Target: tropomyosin from Apilactobacillus.

Target sequence: MSRILKFSGISLAALGSYLVLKKESPEHFFNRSRRNVNNLIENIADINDKKQNLTDSINKLKKELMKSQMVINSVNKDVEMFNFKINPRIKRIDEKLNELNQKFSH

Starting minibinder: MTRERRENIEAIVRILKELLDDLDGIEGGLNRVAAQVANPDSDAARKTAEMQEDNAGAIAETQDFLAKMERRLA

A model of the two together, with the target as the first chain:
Amino acid sequence: MSRILKFSGISLAALGSYLVLKKESPEHFFNRSRRNVNNLIENIADINDKKQNLTDSINKLKKELMKSQMVINSVNKDVEMFNFKINPRIKRIDEKLNELNQKFSH
Amino acid sequence: MTRERRENIEAIVRILKELLDDLDGIEGGLNRVAAQVANPDSDAARKTAEMQEDNAGAIAETQDFLAKMERRLA
Repeated sequence: MSRILKFSGISLAALGSYLVLKKESPEHFFNRSRRNVNNLIENIADINDKKQNLTDSINKLKKELMKSQMVINSVNKDVEMFNFKINPRIKRIDEKLNELNQKFSH
Repeated sequence: MTRERRENIEAIVRILKELLDDLDGIEGGLNRVAAQVANPDSDAARKTAEMQEDNAGAIAETQDFLAKMERRLA
């Protein structure tokens, strides 16, 4: 309960007024709010799993480059440029996912 | 083009398609998170929108690189 109120910024007085207006029991509000937070946490975790898969695929790309003595300079430069362009985007996504996960998962 | 060089580029193409599949999955997840964030002015909504923008950019960069590699195979 305090986690939901902390993240929502709602005082107990405001919550009480809301529940009276909506004709919702405190138990139903708590259970609905808890379910919504749990669903959000699960979706963030799913994104983190897919981000890990993405990271693994990028590592496969790097390994493919390293295995081949037949990689021409232009292909190698293209892979390096691609990594340079994509890595900052992935880093920013990872940072924001971690921030959301901490906010909603403790 | 030698057979080894072609096979190497073909492996890169397969990996880039895996990357696009992963990025498409992340896009779907971010769309669900965006729909679940109740306050569009919240910090969570802003971070989600920024991630959506970066993910769309990553998709575009991957599509551009994939097209470049497929042209090498032609």

All structures and effects on binding described here are predictions and may be mistaken.

## Mutant 1: p.Leu19Ile

The substitution p.Leu19Ile, in the binder's first helix, raises computed binding and becomes the running best. Leucine lies against target Leu54, Ser57, Ile58 and Phe82, and isoleucine keeps all but Phe82 in this model. Elsewhere, binder Lys47 picks up target Leu100. The two side chains are equally large and both hydrophobic, so the benefit may come from shape, since isoleucine branches nearer the backbone.

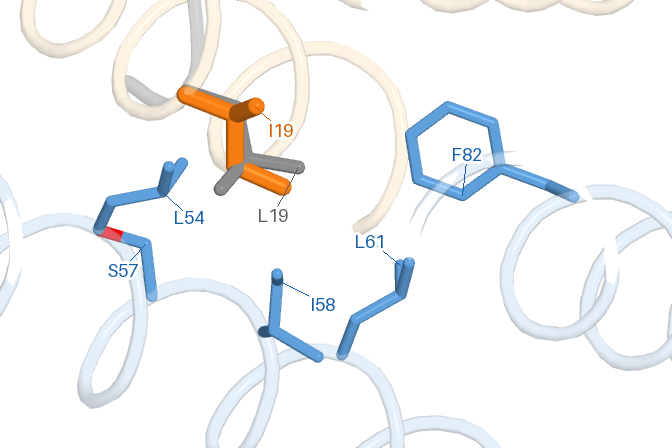
Binder p.Leu19Ile, with the old side chain gray, the new one orange, and target Leu54, Ser57, Ile58, Leu61 and Phe82 blue. Throughout, dashed lines are the polar contacts of just the one model drawn; the text goes by what most predictions agree on, which may be fewer bonds.

## Mutant 2: p.Asp54Lys

With p.Asp54Lys, in the second helix, computed binding goes down. Lysine still touches target Arg89, Arg92 and Ile93, but loses the aspartate's salt bridges to both arginines. Binder Glu50 switches from target Lys96 to Arg92, and binder Glu61 pairs with target Arg89. These new bridges apparently cannot make up for placing a positive charge in a positive patch. The binder keeps Asp54.

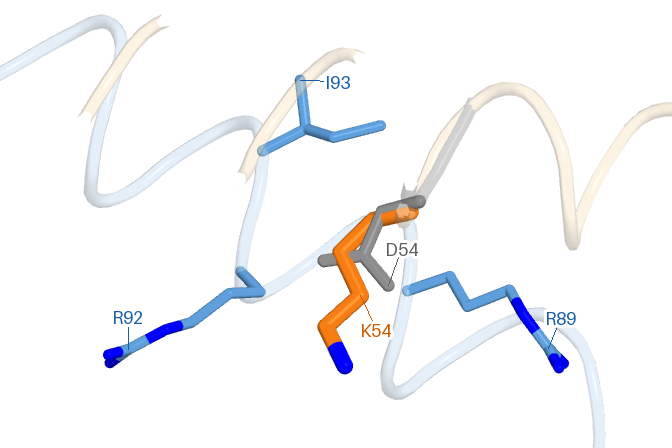
Binder p.Asp54Lys beside target Arg89, Arg92 and Ile93.

## Mutant 3: p.Asn8Ala

In the first helix, p.Asn8Ala leaves computed binding about the same. Asparagine hydrogen-bonds to target Glu64 and rests against Ile72, whereas alanine only grazes these residues and Ser68. This suggests that the hydrogen bond adds little, as is common where water can supply an alternative partner. The running best is unchanged.

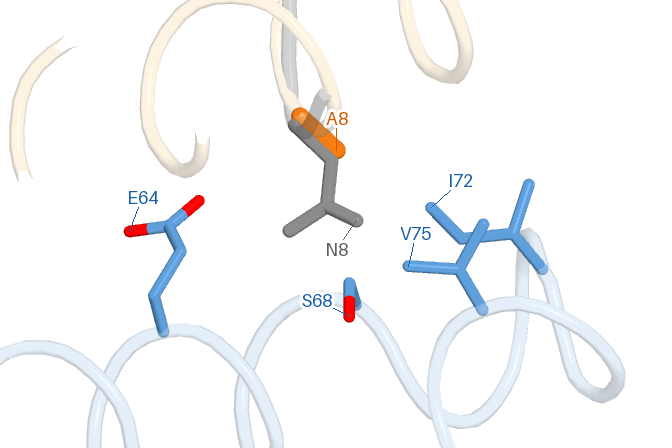
Binder p.Asn8Ala with target Glu64, Ser68, Ile72 and Val75.

## Mutant 4: p.Arg5Glu

Reversing a charge near the binder's amino terminus with p.Arg5Glu makes no appreciable difference to computed binding. Arginine and glutamate both lie against target Val71 and Ile72. These nonpolar loop residues offer neither charge a partner, which may be why the sign matters so little. The substitution is not kept.

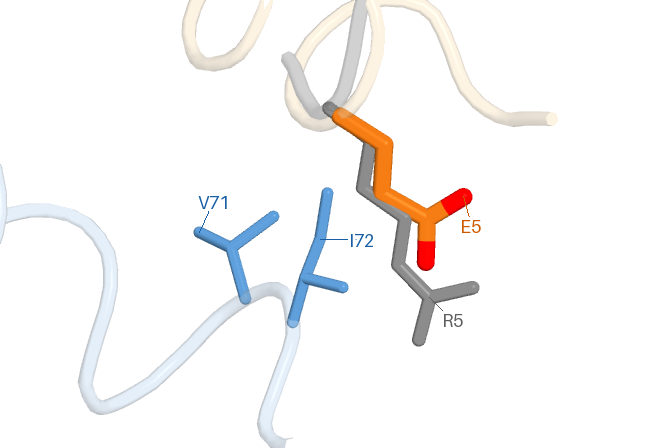
Binder p.Arg5Glu next to target Val71 and Ile72.

## Mutant 5: p.Glu61Tyr

After p.Glu61Tyr, in the second helix, computed binding holds level. Tyrosine keeps the glutamate's contact with target Lys85 and adds Phe82. Binder Ile19 also reaches target Phe82, while binder Ala58 loses target Ile86. The bulky ring may trade packing in one place for packing in another. Glu61 stays in the running best.

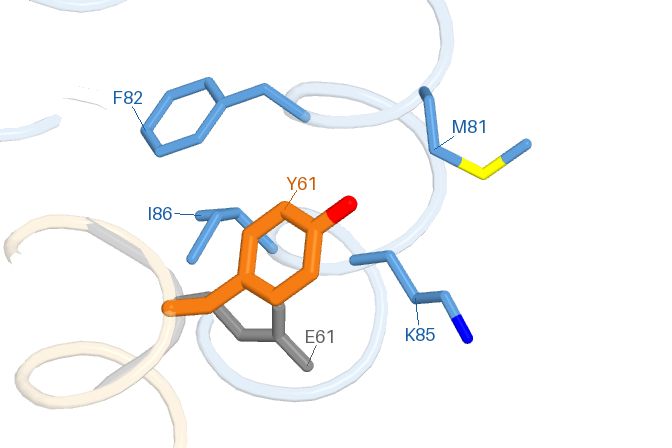
Binder p.Glu61Tyr with target Met81, Phe82, Lys85 and Ile86.

## Mutant 6: p.Met51Trp

The second-helix substitution p.Met51Trp sends computed binding sharply down. Methionine fits against target Ile93, Lys96 and Leu97, but the mutant cannot be placed reliably on the target, so its contacts are unknown. A plausible reading is that this site accommodates a slender, flexible side chain and has no room for a rigid indole. Binder Met51 is retained.

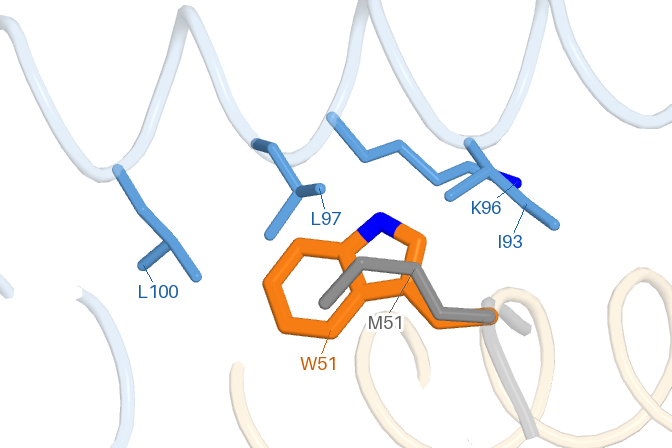
Binder p.Met51Trp with target Ile93, Lys96, Leu97 and Leu100.

## Mutant 7: p.Arg5Gln

With p.Arg5Gln, early in the first helix, computed binding goes up. Glutamine keeps the arginine's contact with target Ile72 and drops Val71, and binder Asp54 loses its packing against target Arg92. The contacts alone do not explain the gain. Since glutamate brings no benefit over arginine, an uncharged side chain may sit more comfortably beside this nonpolar loop. Gln5 joins Ile19 in the running best.

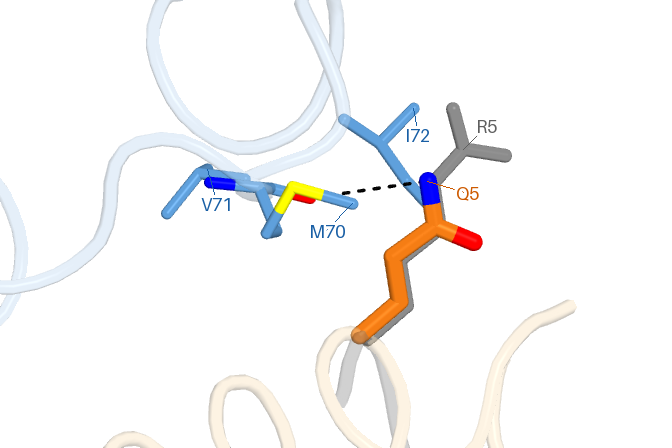
Binder p.Arg5Gln beside target Met70, Val71 and Ile72.

## Mutant 8: p.Glu61Leu

In the second helix, p.Glu61Leu lifts computed binding and is carried forward. Leucine gives up the glutamate's salt bridge to target Lys85, but stays against that residue and adds Phe82 and Ile86. Binder Asp54 also regains its packing against target Arg92. Covering this hydrophobic patch appears to be worth more than the ion pair. Tyrosine does not engage target Ile86, which may explain why it brings no similar gain.

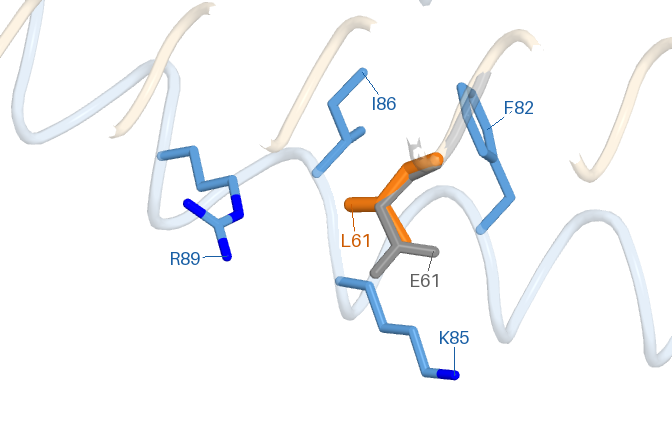
Binder p.Glu61Leu among target Phe82, Lys85, Ile86 and Arg89.

## Mutant 9: p.Asn39Leu

In the loop between the binder's helices, p.Asn39Leu leaves computed binding essentially where it is. Asparagine forms a hydrogen bond with the backbone of target Ser8, which leucine merely brushes. That bond seems to contribute little, and the running best keeps Asn39.

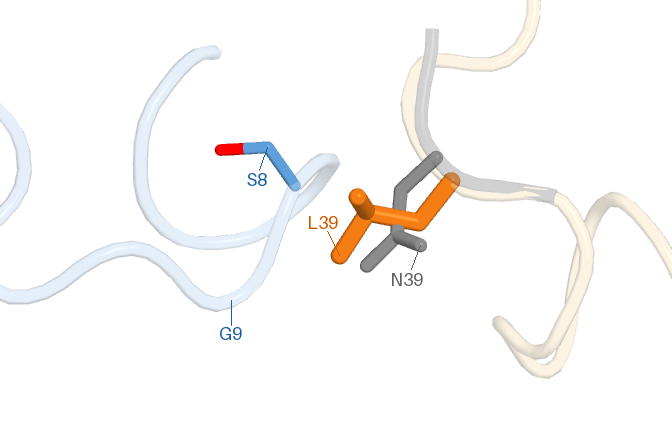
Binder p.Asn39Leu near target Ser8 and Gly9.

## Mutant 10: p.Gln5Glu

When p.Gln5Glu replaces this first-helix amide with an acid, computed binding falls steeply. Glutamate touches target Val71 as well as the glutamine's partner Ile72, while binder Glu4 loses target Met70. The two side chains have nearly the same shape, so charge is the likely cause, consistent with glutamine also outperforming arginine. The modest contact changes do not account for the size of the drop. Binder Gln5 stays.

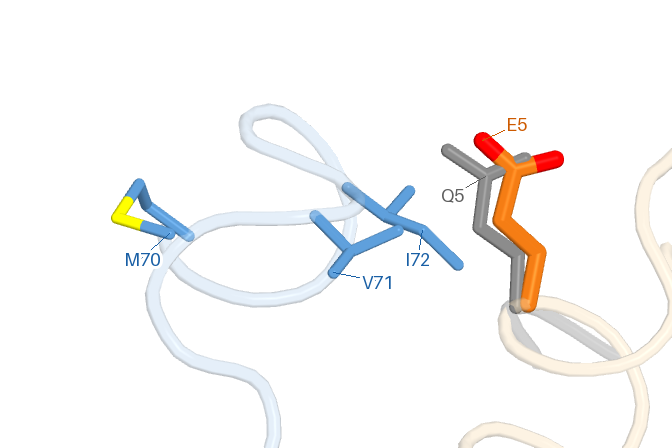
Binder p.Gln5Glu with target Met70, Val71 and Ile72.

## Mutant 11: p.Leu61Arg

The substitution p.Leu61Arg, in the second helix, lowers computed binding. Arginine remains against target Lys85, but loses the leucine's contacts with Phe82 and Ile86 and brings a positive charge close to target Arg89. Lost hydrophobic packing and charge repulsion probably both contribute. The running best retains Leu61.

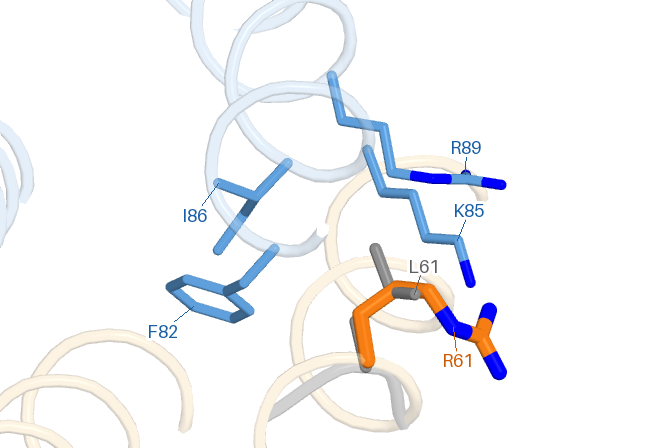
Binder p.Leu61Arg beside target Phe82, Lys85, Ile86 and Arg89.

## Mutant 12: p.Ser42Asn

With p.Ser42Asn, in the binder's loop, computed binding is about unchanged. Serine only skims target Phe7, and asparagine has no consistent partner on the target. Nearby, binder Val37 meets target Leu40 and binder Asp41 forms a salt bridge with target Lys103, while binder Gln36 loses target Asn39. These shifts bring no evident net benefit, and the substitution is set aside.

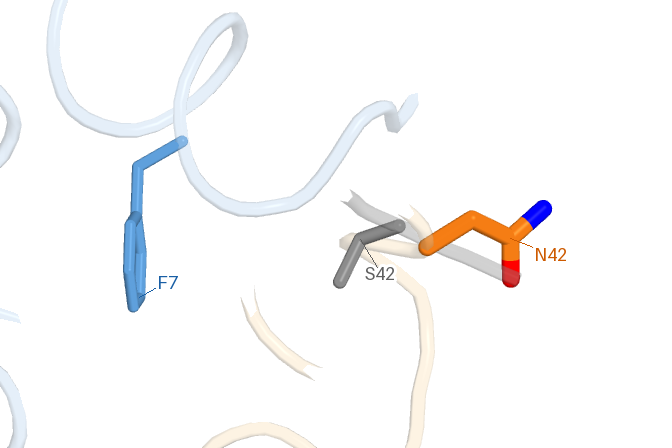
Binder p.Ser42Asn and target Phe7.

## Mutant 13: p.Phe65Leu

Toward the end of the second helix, p.Phe65Leu keeps computed binding steady. Like phenylalanine, leucine sits against target Asp78, Val79 and Phe82, so an aromatic ring appears unnecessary. Binder Lys68 loses its packing and salt bridge with target Asp78, and binder Glu4 loses target Met70, at no clear cost. Phe65 remains in the running best.

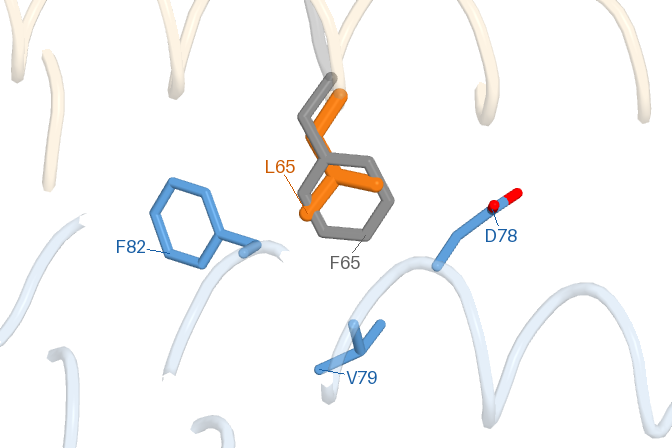
Binder p.Phe65Leu against target Asp78, Val79 and Phe82.

## Mutant 14: p.Phe65Val

Shortening the same side chain with p.Phe65Val also has little effect on computed binding. Valine keeps target Asp78 and Phe82 but no longer reaches Val79. Binder Met69 now lies against target Asp78 in place of binder Lys68, and binder Arg72 adds packing with target Ser74. These neighbours may compensate for the smaller residue. The substitution is not carried forward.

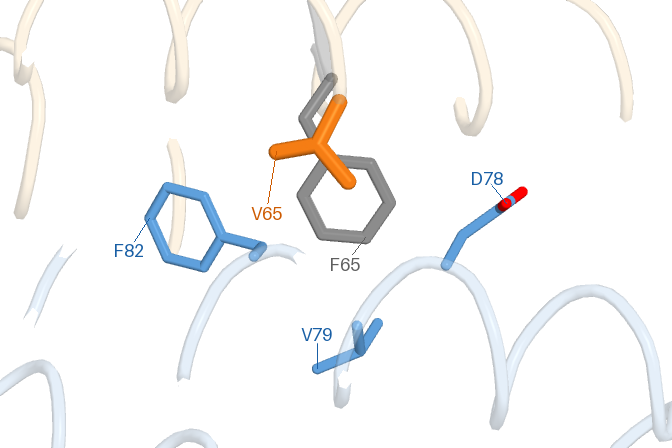
Binder p.Phe65Val with target Asp78, Val79 and Phe82.

## Mutant 15: p.Val33Thr

Late in the first helix, p.Val33Thr moves computed binding neither clearly up nor down. Threonine has much the same branched shape as valine and preserves the contact with target Leu40. The site seems to tolerate a hydroxyl in place of a methyl group without rewarding it. The binder keeps Val33.

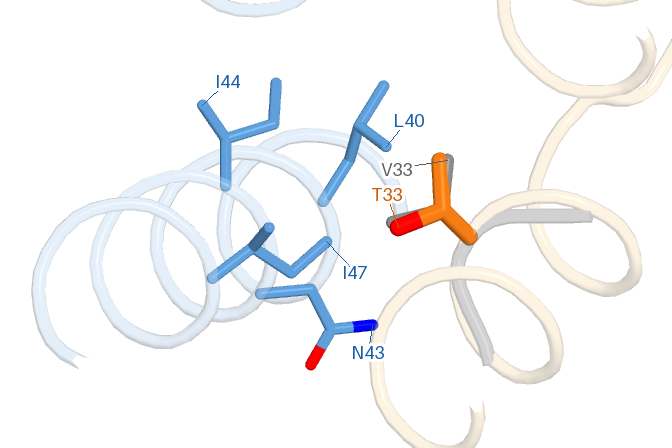
Binder p.Val33Thr near target Leu40, Asn43, Ile44 and Ile47.

## Mutant 16: p.Asn8Trp

With p.Asn8Trp, in the first helix, computed binding goes down. Where asparagine hydrogen-bonds to target Glu64, tryptophan bonds to that residue's backbone and spreads across target Glu64, Leu65, Ser68, Ile72 and Val75. Meanwhile, binder Glu4 and Ile9 lose target Met70 and Val75, respectively. Since alanine is tolerated here, the likely problem is bulk, with the ring gaining its contacts by displacing its neighbours. Binder Asn8 stays.

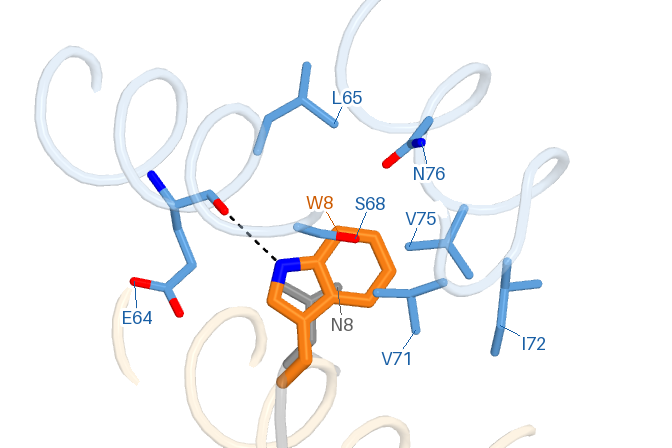
Binder p.Asn8Trp among target Glu64, Leu65, Ser68, Ile72 and Val75.

## The resulting design

The best design overall carries p.Arg5Gln/p.Leu19Ile/p.Glu61Leu, and its computed binding is far above that of the starting minibinder. Its interface is predicted with confidence.

Final sequence: MTREQRENIEAIVRILKEILDDLDGIEGGLNRVAAQVANPDSDAARKTAEMQEDNAGAIALTQDFLAKMERRLA

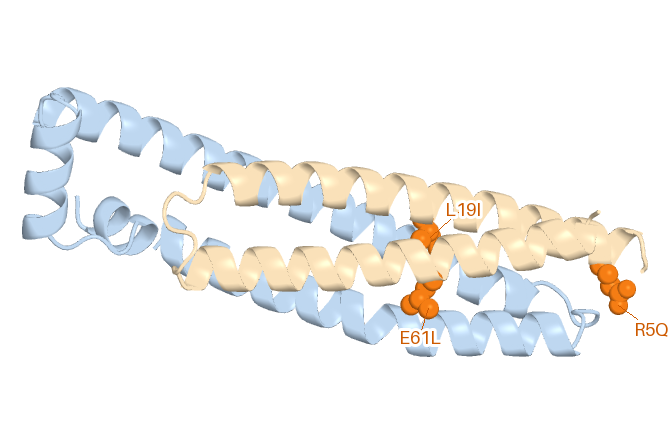
The whole final complex, with the target pale blue, the binder pale orange and the side chains that differ from the start as orange spheres.

## What the target wants from a binder

The predictions favor a long hydrophobic face on both binder helices, bordered by complementary charges. On the first helix, binder Ile12, Ile15, Ile19, Leu23, Ile26 and Leu30 follow target Leu61, Ile58, Leu54 and Ile47. Only position 19 is varied among these, and it prefers isoleucine to leucine. On the second helix, the models favor a flexible methionine at 51 against target Ile93 and Leu97, an acidic residue at 54 facing target Arg89 and Arg92, and leucine at 61 over target Phe82 and Ile86. At binder position 5, beside target Ile72, neutral glutamine does better than either charged residue tried.

Other binder positions appear more permissive. Position 65 accepts smaller hydrophobic residues, 33 accepts threonine, 8 accepts alanine, and loop positions 39 and 42 are indifferent to the substitutions tested.

The predictions argue against tryptophan at binder positions 8 and 51, a charge at 5, and a positive charge at 54 or 61 near the target's arginines. They favor side chains whose size and charge suit the local surface over those that simply touch more of it.